Designing a nanobody against a bacterial STAS/SEC14 domain-containing protein

The target, a bacterial STAS/SEC14 domain-containing protein or one domain of it, has the sequence: MSYQIQVSKDGTYIIGKITGELTRDTAQQLAKEYAEMIESTGIKRILNDVRGVRDQMSTIGAYDYAYKDVKSIGLPRDIRAAILADEGDRSHHFQETVAHNAGYLVKVFHSFDQAILWLFDSKAC

The binder is a nanobody that starts as: EVQLVESGGGLVQAGESLRLSCAASGSTSNILIMGWYRQPPGKQREGVAAITKYDTTLYAESVKGRFAISKANAKNTVYLQMNSLRPEDTAVYYCKVLLPRNSYWGQGTQVTVSS

Predicted starting complex, target first:
């Protein structure tokens, strides 16, 4: 499994680029690194770039990730997370729904520009 | 504190152009992103365009090729050139600036495009 996490060049969001399989285990590892980076930087806008990767989580796995794993890791409830997926890739929409129902602001996009514009649309100013 | 003053809105016919301006004043030295958002009648606010301090531009798909964002750094001002306007572009347009720990919104300017 591989992914790279970095702060955007302008310092306004954290980008995680996933190049391996997206499983419950890789999502946990990624969430832990996001939590650490949020703590150290104060940045709460997350771009998950999953283009070229299908969501491999089962329905139960996605539910457990959203309700159990994320809580155990301690991701702040006030993060704003965009999922950037390939056009036509609908495998990430179940995770979007379950994460939203678990109290997180998550949305899937197929355009980089629209994902970033949405991340900057903060209602808490 | 940053204060934002928008101007340039109005009533136009479909196919016409408008140019919006947003001047930022106050503690502006750390602005990272300047952008435009709009709220169509009865709909949620949506992003239109943004420009970063590194001059990277971002556009909603619905406005690509019709709208152009630019800035004048010496004036701390961002512009939105809106060409080939359509009735669905009707909205209150808001300027927004993003700083490392804060963001600020303008009061909004109405753009109305009649068919």
């Amino acid at each position: 499994m591989s992914y790279q996490i970095q702060v955007s060049k302008d310092g306004t969001y954290i980008i995680g680029k996933i190049t391996g399989e997206l499983t419950r285990d890789t999502a946990q590892q990624l969430a832990k690194e996001y939590a650490e980076m949020i703590e150290s930087t104060g940045i709460k806008r997350i771009l998950n770039d999953v283009r070229g990767v299908r969501d491999q989580m089962s329905t139960i796995g996605a539910y457990d990730y959203a309700y159990k794993d994320v809580k155990s890791i301690g991701l702040p409830r006030d993060i704003r997370a965009a999922i950037l997926a390939d056009e036509g890739d609908r495998s990430h929409h179940f995770q979007e729904t379950v994460a939203h129902n678990a109290g997180y602001l998550v949305k899937v996009f197929h355009s980089f520009d629209q994902a970033i514009l949405w991340l900057f649309d903060s209602k808490a100013c | 504190e940053v204060q934002l003053v928008e101007s340039g809105g109005g009533l136009v016919q479909a196919g016409e152009s408008l140019r919006l301006s947003c001047a930022a004043s106050g503690s502006t030295s750390n602005i990272l992103i300047m952008g435009w958002y709009r709220q169509p009648p009865g709909k949620q606010r949506e992003g239109v365009a943004a420009i970063t301090k590194y001059d990277t531009t971002l556009y909603a798909e619905s406005v690509k090729g019709r709208f152009a964002i630019s800035k004048a750094n010496a004036k701390n001002t961002v512009y939105l050139q809106m060409n080939s306007l359509r009735p669905e572009d009707t909205a209150v347009y808001y300027c927004k600036v993003l700083l490392p720990r804060n963001s600020y919104w303008g009061q909004g300017t109405q753009v109305t495009v009649s068919s």

The site comprises a target loop spanning Lys9 to Tyr13, a helix from Phe112 to Phe120, the residues flanking that helix, and Arg45 on a strand. The binder meets it with its three variable loops, CDR1 to CDR3, and part of its framework. Numbering is sequential along each chain and follows no antibody convention. Both chains have an Arg45.

Every structure and outcome here is a computer prediction, and none has been measured. Each design mutates the parent sequence, meaning the best binder so far, and is compared with it.

Design 1 combines Leu32Met in CDR1 with Leu98Arg in CDR3. Both leucines touch target Thr12, and Leu98 also lies against target Arg45 and Phe120. The result is a large predicted loss. No reliable complex emerges, so there are no new contacts to read. Repulsion between the new arginine and target Arg45 is plausible, but the mutations cannot be separated.

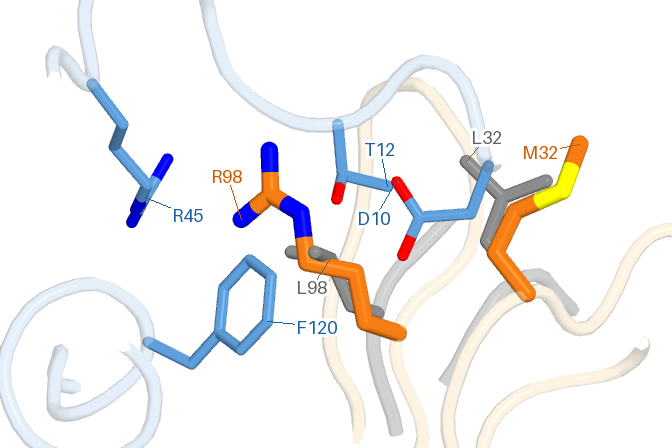
Leu98Arg and Leu32Met, with old side chains in gray, new ones in orange, and target Asp10, Thr12, Arg45 and Phe120 in blue. The close-ups each come from a single predicted structure, whose polar contacts are dashed; the discussion ignores those that don't recur across predictions.

Design 2 pairs Leu58Phe with Leu98Val. Leu58, in CDR2, rests on target Phe112, Asp113, Ile116 and Leu117, while Leu98 spans target Thr12, Arg45 and Phe120. The pair ranks worse. Phenylalanine keeps the helix contacts, but valine reaches only Phe120. The shorter side chain may be the cost, though neither mutation is tested alone.

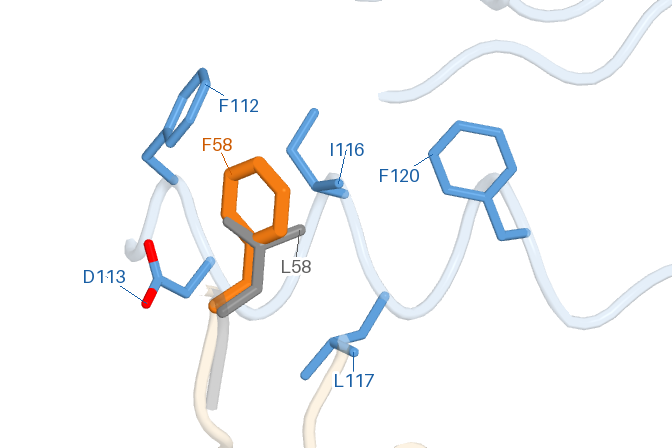
Leu58Phe beside target Phe112, Asp113, Ile116, Leu117 and Phe120.

Design 3 makes Thr57Ser, at a CDR2 residue that grazes target Asp113, and Leu98Pro, at the leucine against target Thr12, Arg45 and Phe120. The calculation strongly disfavors it and cannot place the binder with confidence. Proline restricts the backbone and lacks an amide hydrogen, so it may distort CDR3, although the serine could contribute.

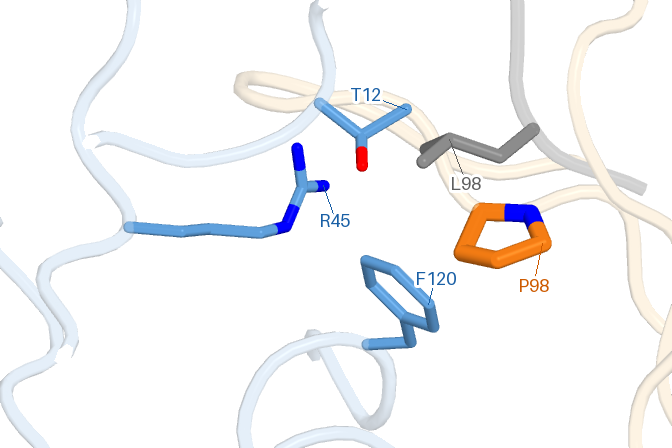
Leu98Pro, overlaid on the parent's pose, with target Thr12, Arg45 and Phe120.

Design 4 changes that same leucine alone, with Leu98Glu. It ranks about level, and the parent sequence is retained. Glutamate gives up target Thr12, still touches Phe120, and forms a salt bridge with target Arg45. The charge pair probably offsets the lost nonpolar contact.

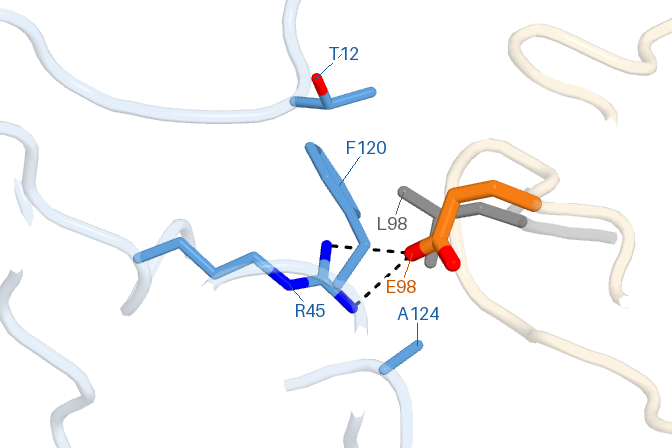
Leu98Glu with target Thr12, Arg45, Phe120 and Ala124.

Design 5, Leu58Lys, replaces the leucine lying along the target helix. It ranks far worse, with no dependable binding geometry. Target Asp113 might seem a partner for lysine, but Phe112, Ile116 and Leu117 are hydrophobic, and burying a charge among them is likely expensive.

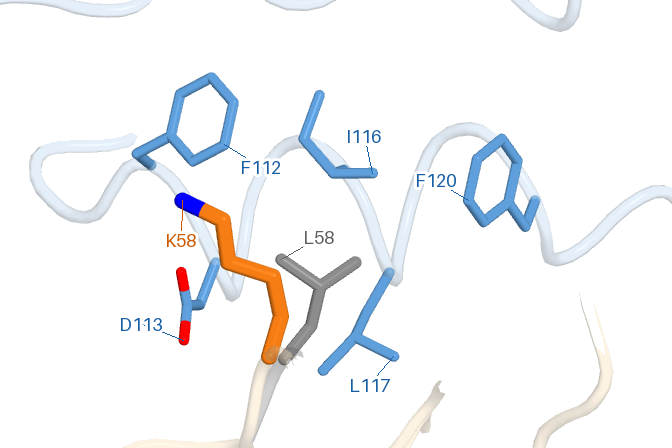
Leu58Lys, overlaid on the parent's pose, with target Phe112, Asp113, Ile116 and Leu117.

Design 6 joins Ile33Met to Tyr54Arg. Ile33, in CDR1, contacts target Thr12 and Phe120, and Tyr54, in CDR2, leans on target Lys9 and Asp10. A predicted loss follows. Methionine retains only Phe120, arginine finds no lasting partner, and binder Leu98 slips away from target Arg45. Thinner packing may explain the result, with either mutation responsible.

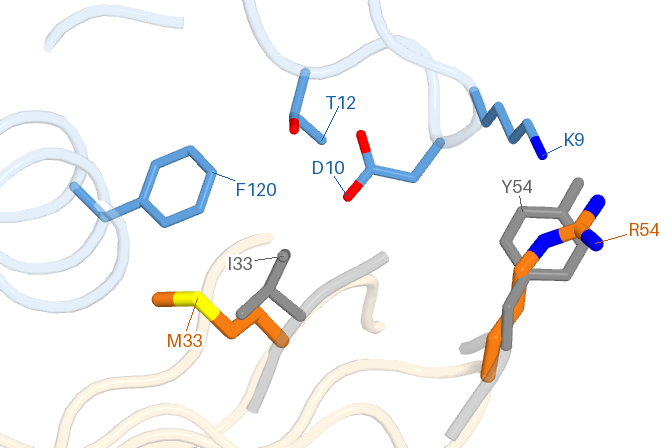
Ile33Met and Tyr54Arg with target Lys9, Asp10, Thr12 and Phe120.

Design 7 is Ile33Arg, at the residue bridging target Thr12 and Phe120. It is heavily disfavored by the calculation, which settles on no convincing complex. A long, charged side chain probably fits poorly where compact isoleucine meets an aromatic ring.

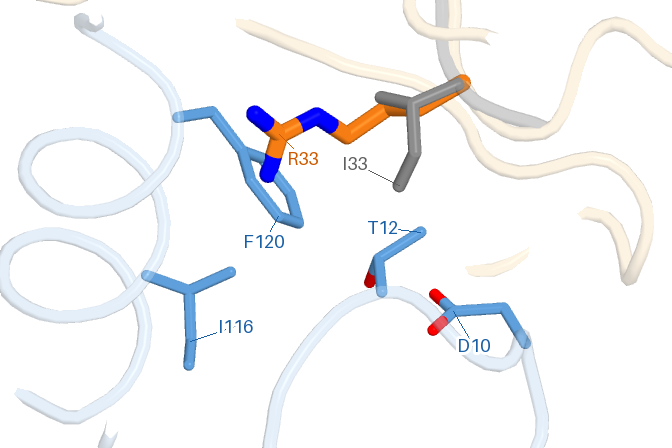
Ile33Arg, overlaid on the parent's pose, with target Asp10, Thr12, Ile116 and Phe120.

Design 8, Ala50Leu, enlarges a CDR2 residue that just reaches target Leu117. It ranks worse. Leucine packs against target Leu117 and Phe120, and binder Tyr37 gains hydrogen bonds to the target backbone, but binder Glu61 loses its hydrogen bond to target Ser111 and its packing against Gln114. The added bulk may shift the binder, tightening one region at another's expense.

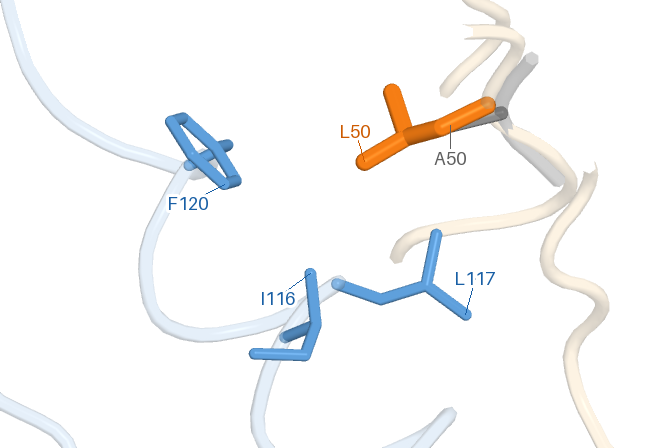
Ala50Leu with target Ile116, Leu117 and Phe120.

Design 9 carries Leu32Phe, at the contact with target Thr12, and Leu58Ala, at the contact with the target helix. The predicted loss is large, and the binder's position becomes uncertain. Alanine would leave much of the hydrophobic helix face uncovered, though the bulky phenylalanine may also interfere.

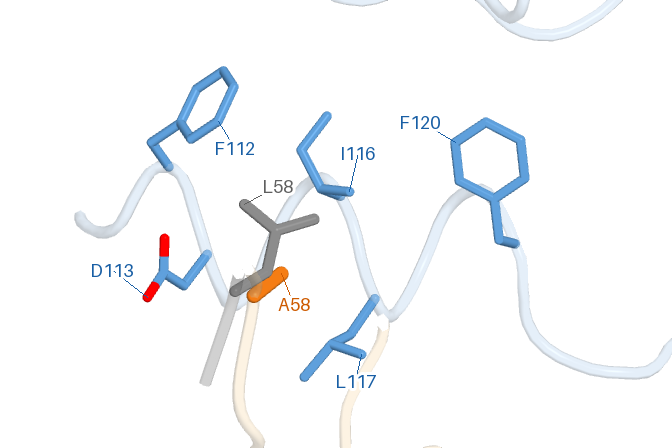
Leu58Ala with target Phe112, Asp113, Ile116, Leu117 and Phe120.

Design 10 combines Tyr59Thr in CDR2 with Ser103Glu in CDR3. Tyr59 hydrogen-bonds through its backbone to target Asp113, and Ser103 brushes target Cys125. The design ranks better, and both mutations enter the parent sequence. Thr59 keeps the backbone bond, which needs no particular side chain. Glu103 forms a salt bridge with target Arg45 and a hydrogen bond with target Ser122, and binder Arg45 and Trp105 also bond to that serine. This polar network is a likely source of the gain, but the threonine may share the credit.

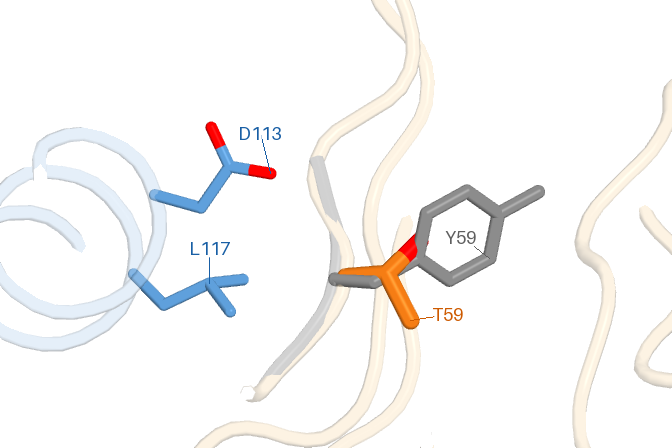
Tyr59Thr with target Asp113 and Leu117.

Design 11, Arg101Thr, shortens a CDR3 residue in marginal contact with target Thr41 and Gly42. The calculation disfavors it. Threonine makes no persistent contact, and binder Arg45 and Trp105 lose their bonds to target Ser122. The arginine may therefore matter indirectly, perhaps by shaping the loop.

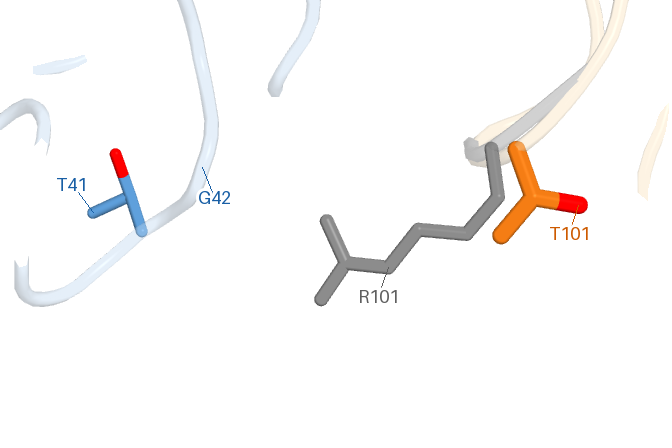
Arg101Thr with target Thr41 and Gly42.

Design 12 makes Tyr54Trp, changing the ring that lies against target Lys9 and Asp10. This brings a predicted loss. Tryptophan touches only Asp10, and hydrogen bonds disappear between binder Arg45 and target Ser122 and between binder Glu61 and target Gln114. The larger ring may disturb how the rest of the binder sits.

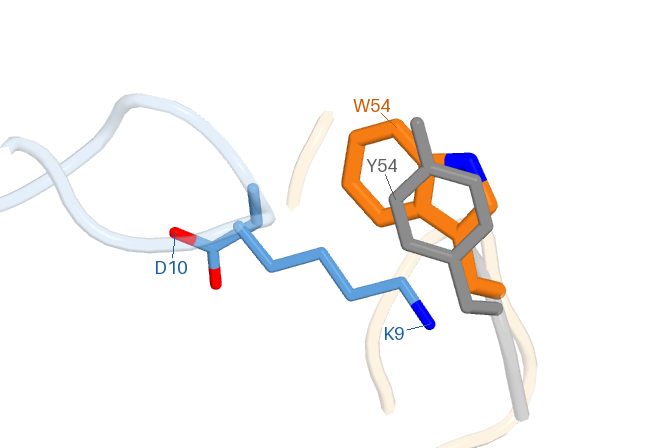
Tyr54Trp with target Lys9 and Asp10.

Design 13, Leu58Tyr, returns to the residue on target Phe112, Asp113, Ile116 and Leu117. It is favored by the calculation and becomes the parent sequence. Tyrosine keeps those contacts and extends to target Phe120. Binder Tyr37 gains a bond to the backbone of target Asp121, while binder Trp105 loses its bond to Ser122. The ring probably covers the hydrophobic face more fully, without bringing a charge.

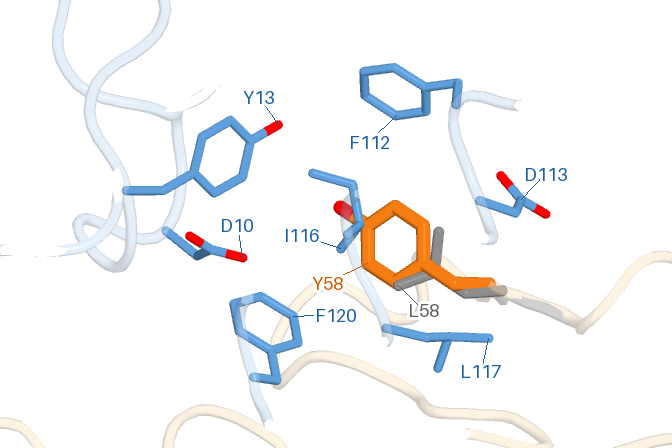
Leu58Tyr with target Tyr13, Phe112, Asp113, Ile116, Leu117 and Phe120.

Design 14 pairs Ile33Arg, at the contact with target Thr12 and Phe120, with Arg101Tyr, at the residue skimming target Thr41 and Gly42. It ranks far worse and yields no trustworthy complex. Ile33Arg did the same alone, so it is probably sufficient here, and little can be learned about the tyrosine.

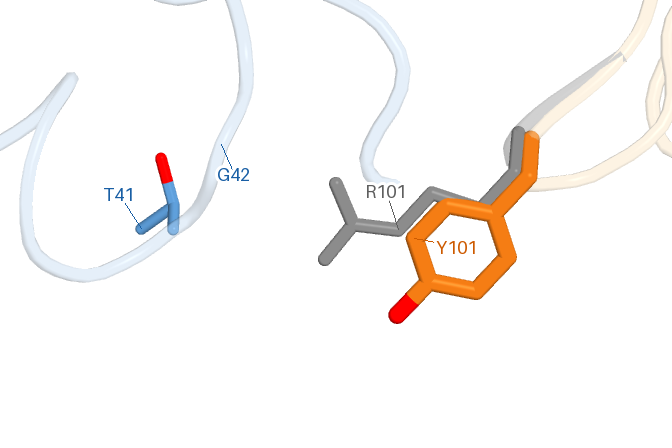
Arg101Tyr, overlaid on the parent's pose, with target Thr41 and Gly42.

Design 15, Lys96Met, replaces a CDR3 lysine that hydrogen-bonds to the backbone of target Phe120. The outcome is a predicted gain, and the mutation is carried forward. Methionine only grazes Phe120, and binder Ala50 takes over from Tyr37 in packing against that residue. Binder Glu103 gains a bond to the backbone of target Ser122 but approaches the like-charged Asp121, while binder Tyr37 and Glu61 give up some hydrogen bonding. These mixed changes do not explain the gain. One possibility is that lysine pays more to shed water than its hydrogen bond returns.

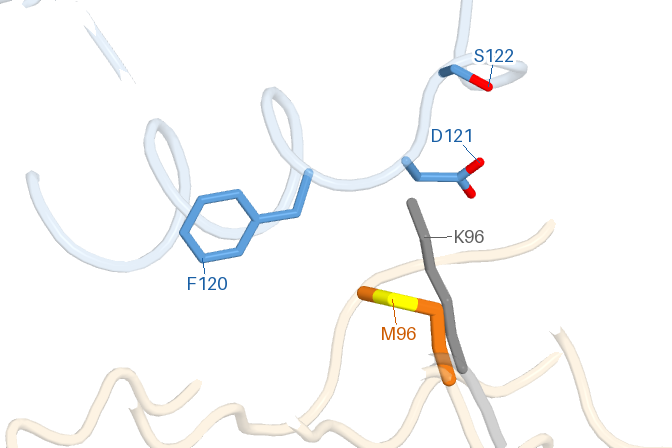
Lys96Met with target Phe120, Asp121 and Ser122.

Design 16 is Tyr58Asn, at the ring covering the target helix from Phe112 to Phe120. The calculation disfavors it sharply and finds no secure placement. Small, polar asparagine is probably unable to cover this surface as leucine and tyrosine do.

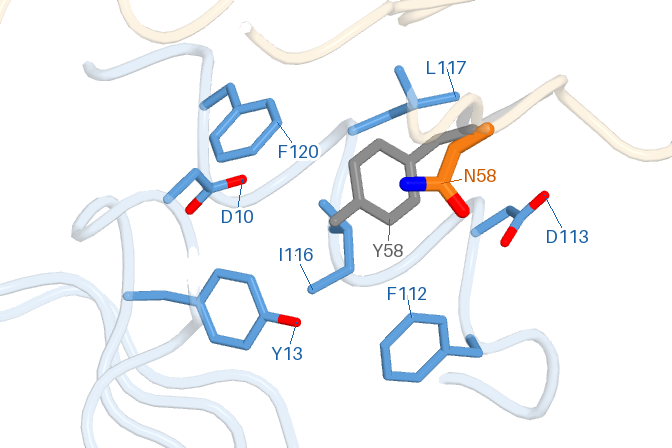
Tyr58Asn, overlaid on the parent's pose, with target Phe112, Asp113, Ile116, Leu117 and Phe120.

Design 17 makes Tyr54Val and Thr56Arg in CDR2. Tyr54 touches target Lys9 and Asp10, whereas Thr56 has no regular partner. The ranking is essentially unchanged, so the parent sequence stands. Valine loses touch with the target, and arginine only brushes target Phe112. The tyrosine's contacts appear dispensable, unless the arginine compensates.

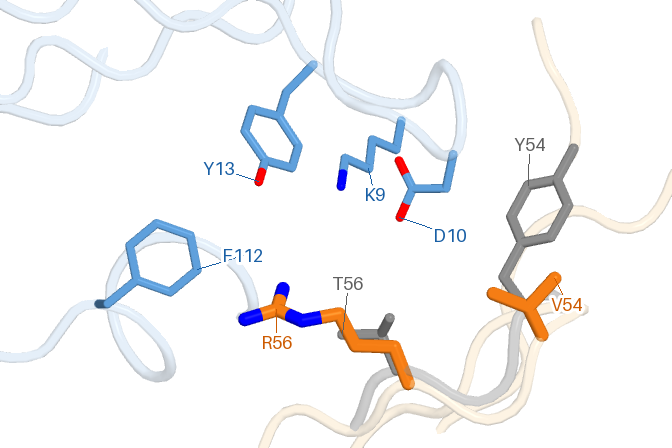
Tyr54Val and Thr56Arg with target Lys9, Asp10, Tyr13 and Phe112.

Design 18 applies Thr56Arg alone to that unengaged threonine. There is no clear predicted gain or loss, and the mutation is not kept. Arginine now forms a salt bridge with target Asp113, which may add little because binder Lys64 already pairs with that residue. This neutral result also argues against arginine having masked a cost of Tyr54Val.

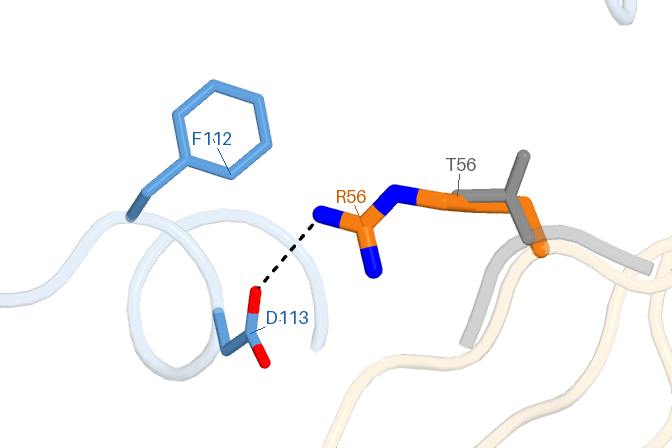
Thr56Arg with target Phe112 and Asp113.

The best binder overall is design 15, which carries Leu58Tyr, Tyr59Thr, Lys96Met and Ser103Glu. It ranks far better than the start, and its interface is predicted with confidence.

Its sequence is: EVQLVESGGGLVQAGESLRLSCAASGSTSNILIMGWYRQPPGKQREGVAAITKYDTTYTAESVKGRFAISKANAKNTVYLQMNSLRPEDTAVYYCMVLLPRNEYWGQGTQVTVSS

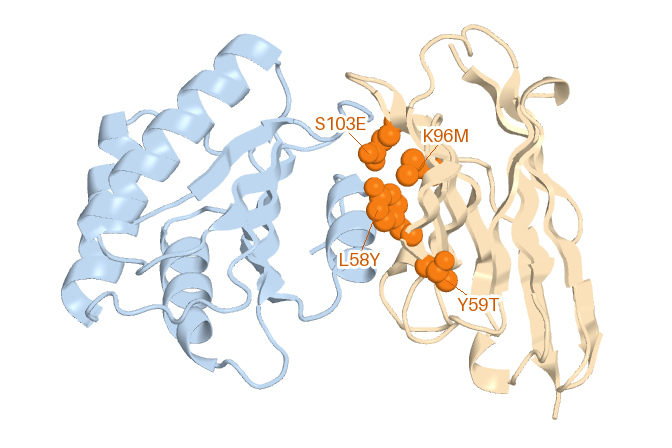
The whole final complex, with the target in pale blue, the binder in pale orange, and side chains that differ from the start as orange spheres.

The predictions favor a binder that covers the target's hydrophobic helix face with sizeable, uncharged side chains. Binder position 58 is central: tyrosine ranks above leucine, while lysine and asparagine are strongly disfavored. Beside target Thr12 and Phe120, binder position 33 suits isoleucine and rejects arginine. Position 98 accepts leucine or glutamate, both of which reach target Arg45 and Phe120. Methionine is preferred to lysine at 96, and small alanine to leucine at 50.

Around this core, the favored binder keeps polar contacts from its framework residues Tyr37, Arg45, Glu61 and Lys64. Thr59 and Glu103 are favored as a pair, with Glu103 bonding to target Ser122 in the final model, where its earlier salt bridge is absent. Position 56 tolerates threonine or arginine, position 54 appears to accept a smaller side chain more readily than tryptophan, and arginine ranks above threonine at 101. Above all, the predictions argue against positive charge at binder positions 33 and 58, a small side chain at 58 and, less certainly, arginine or proline at 98.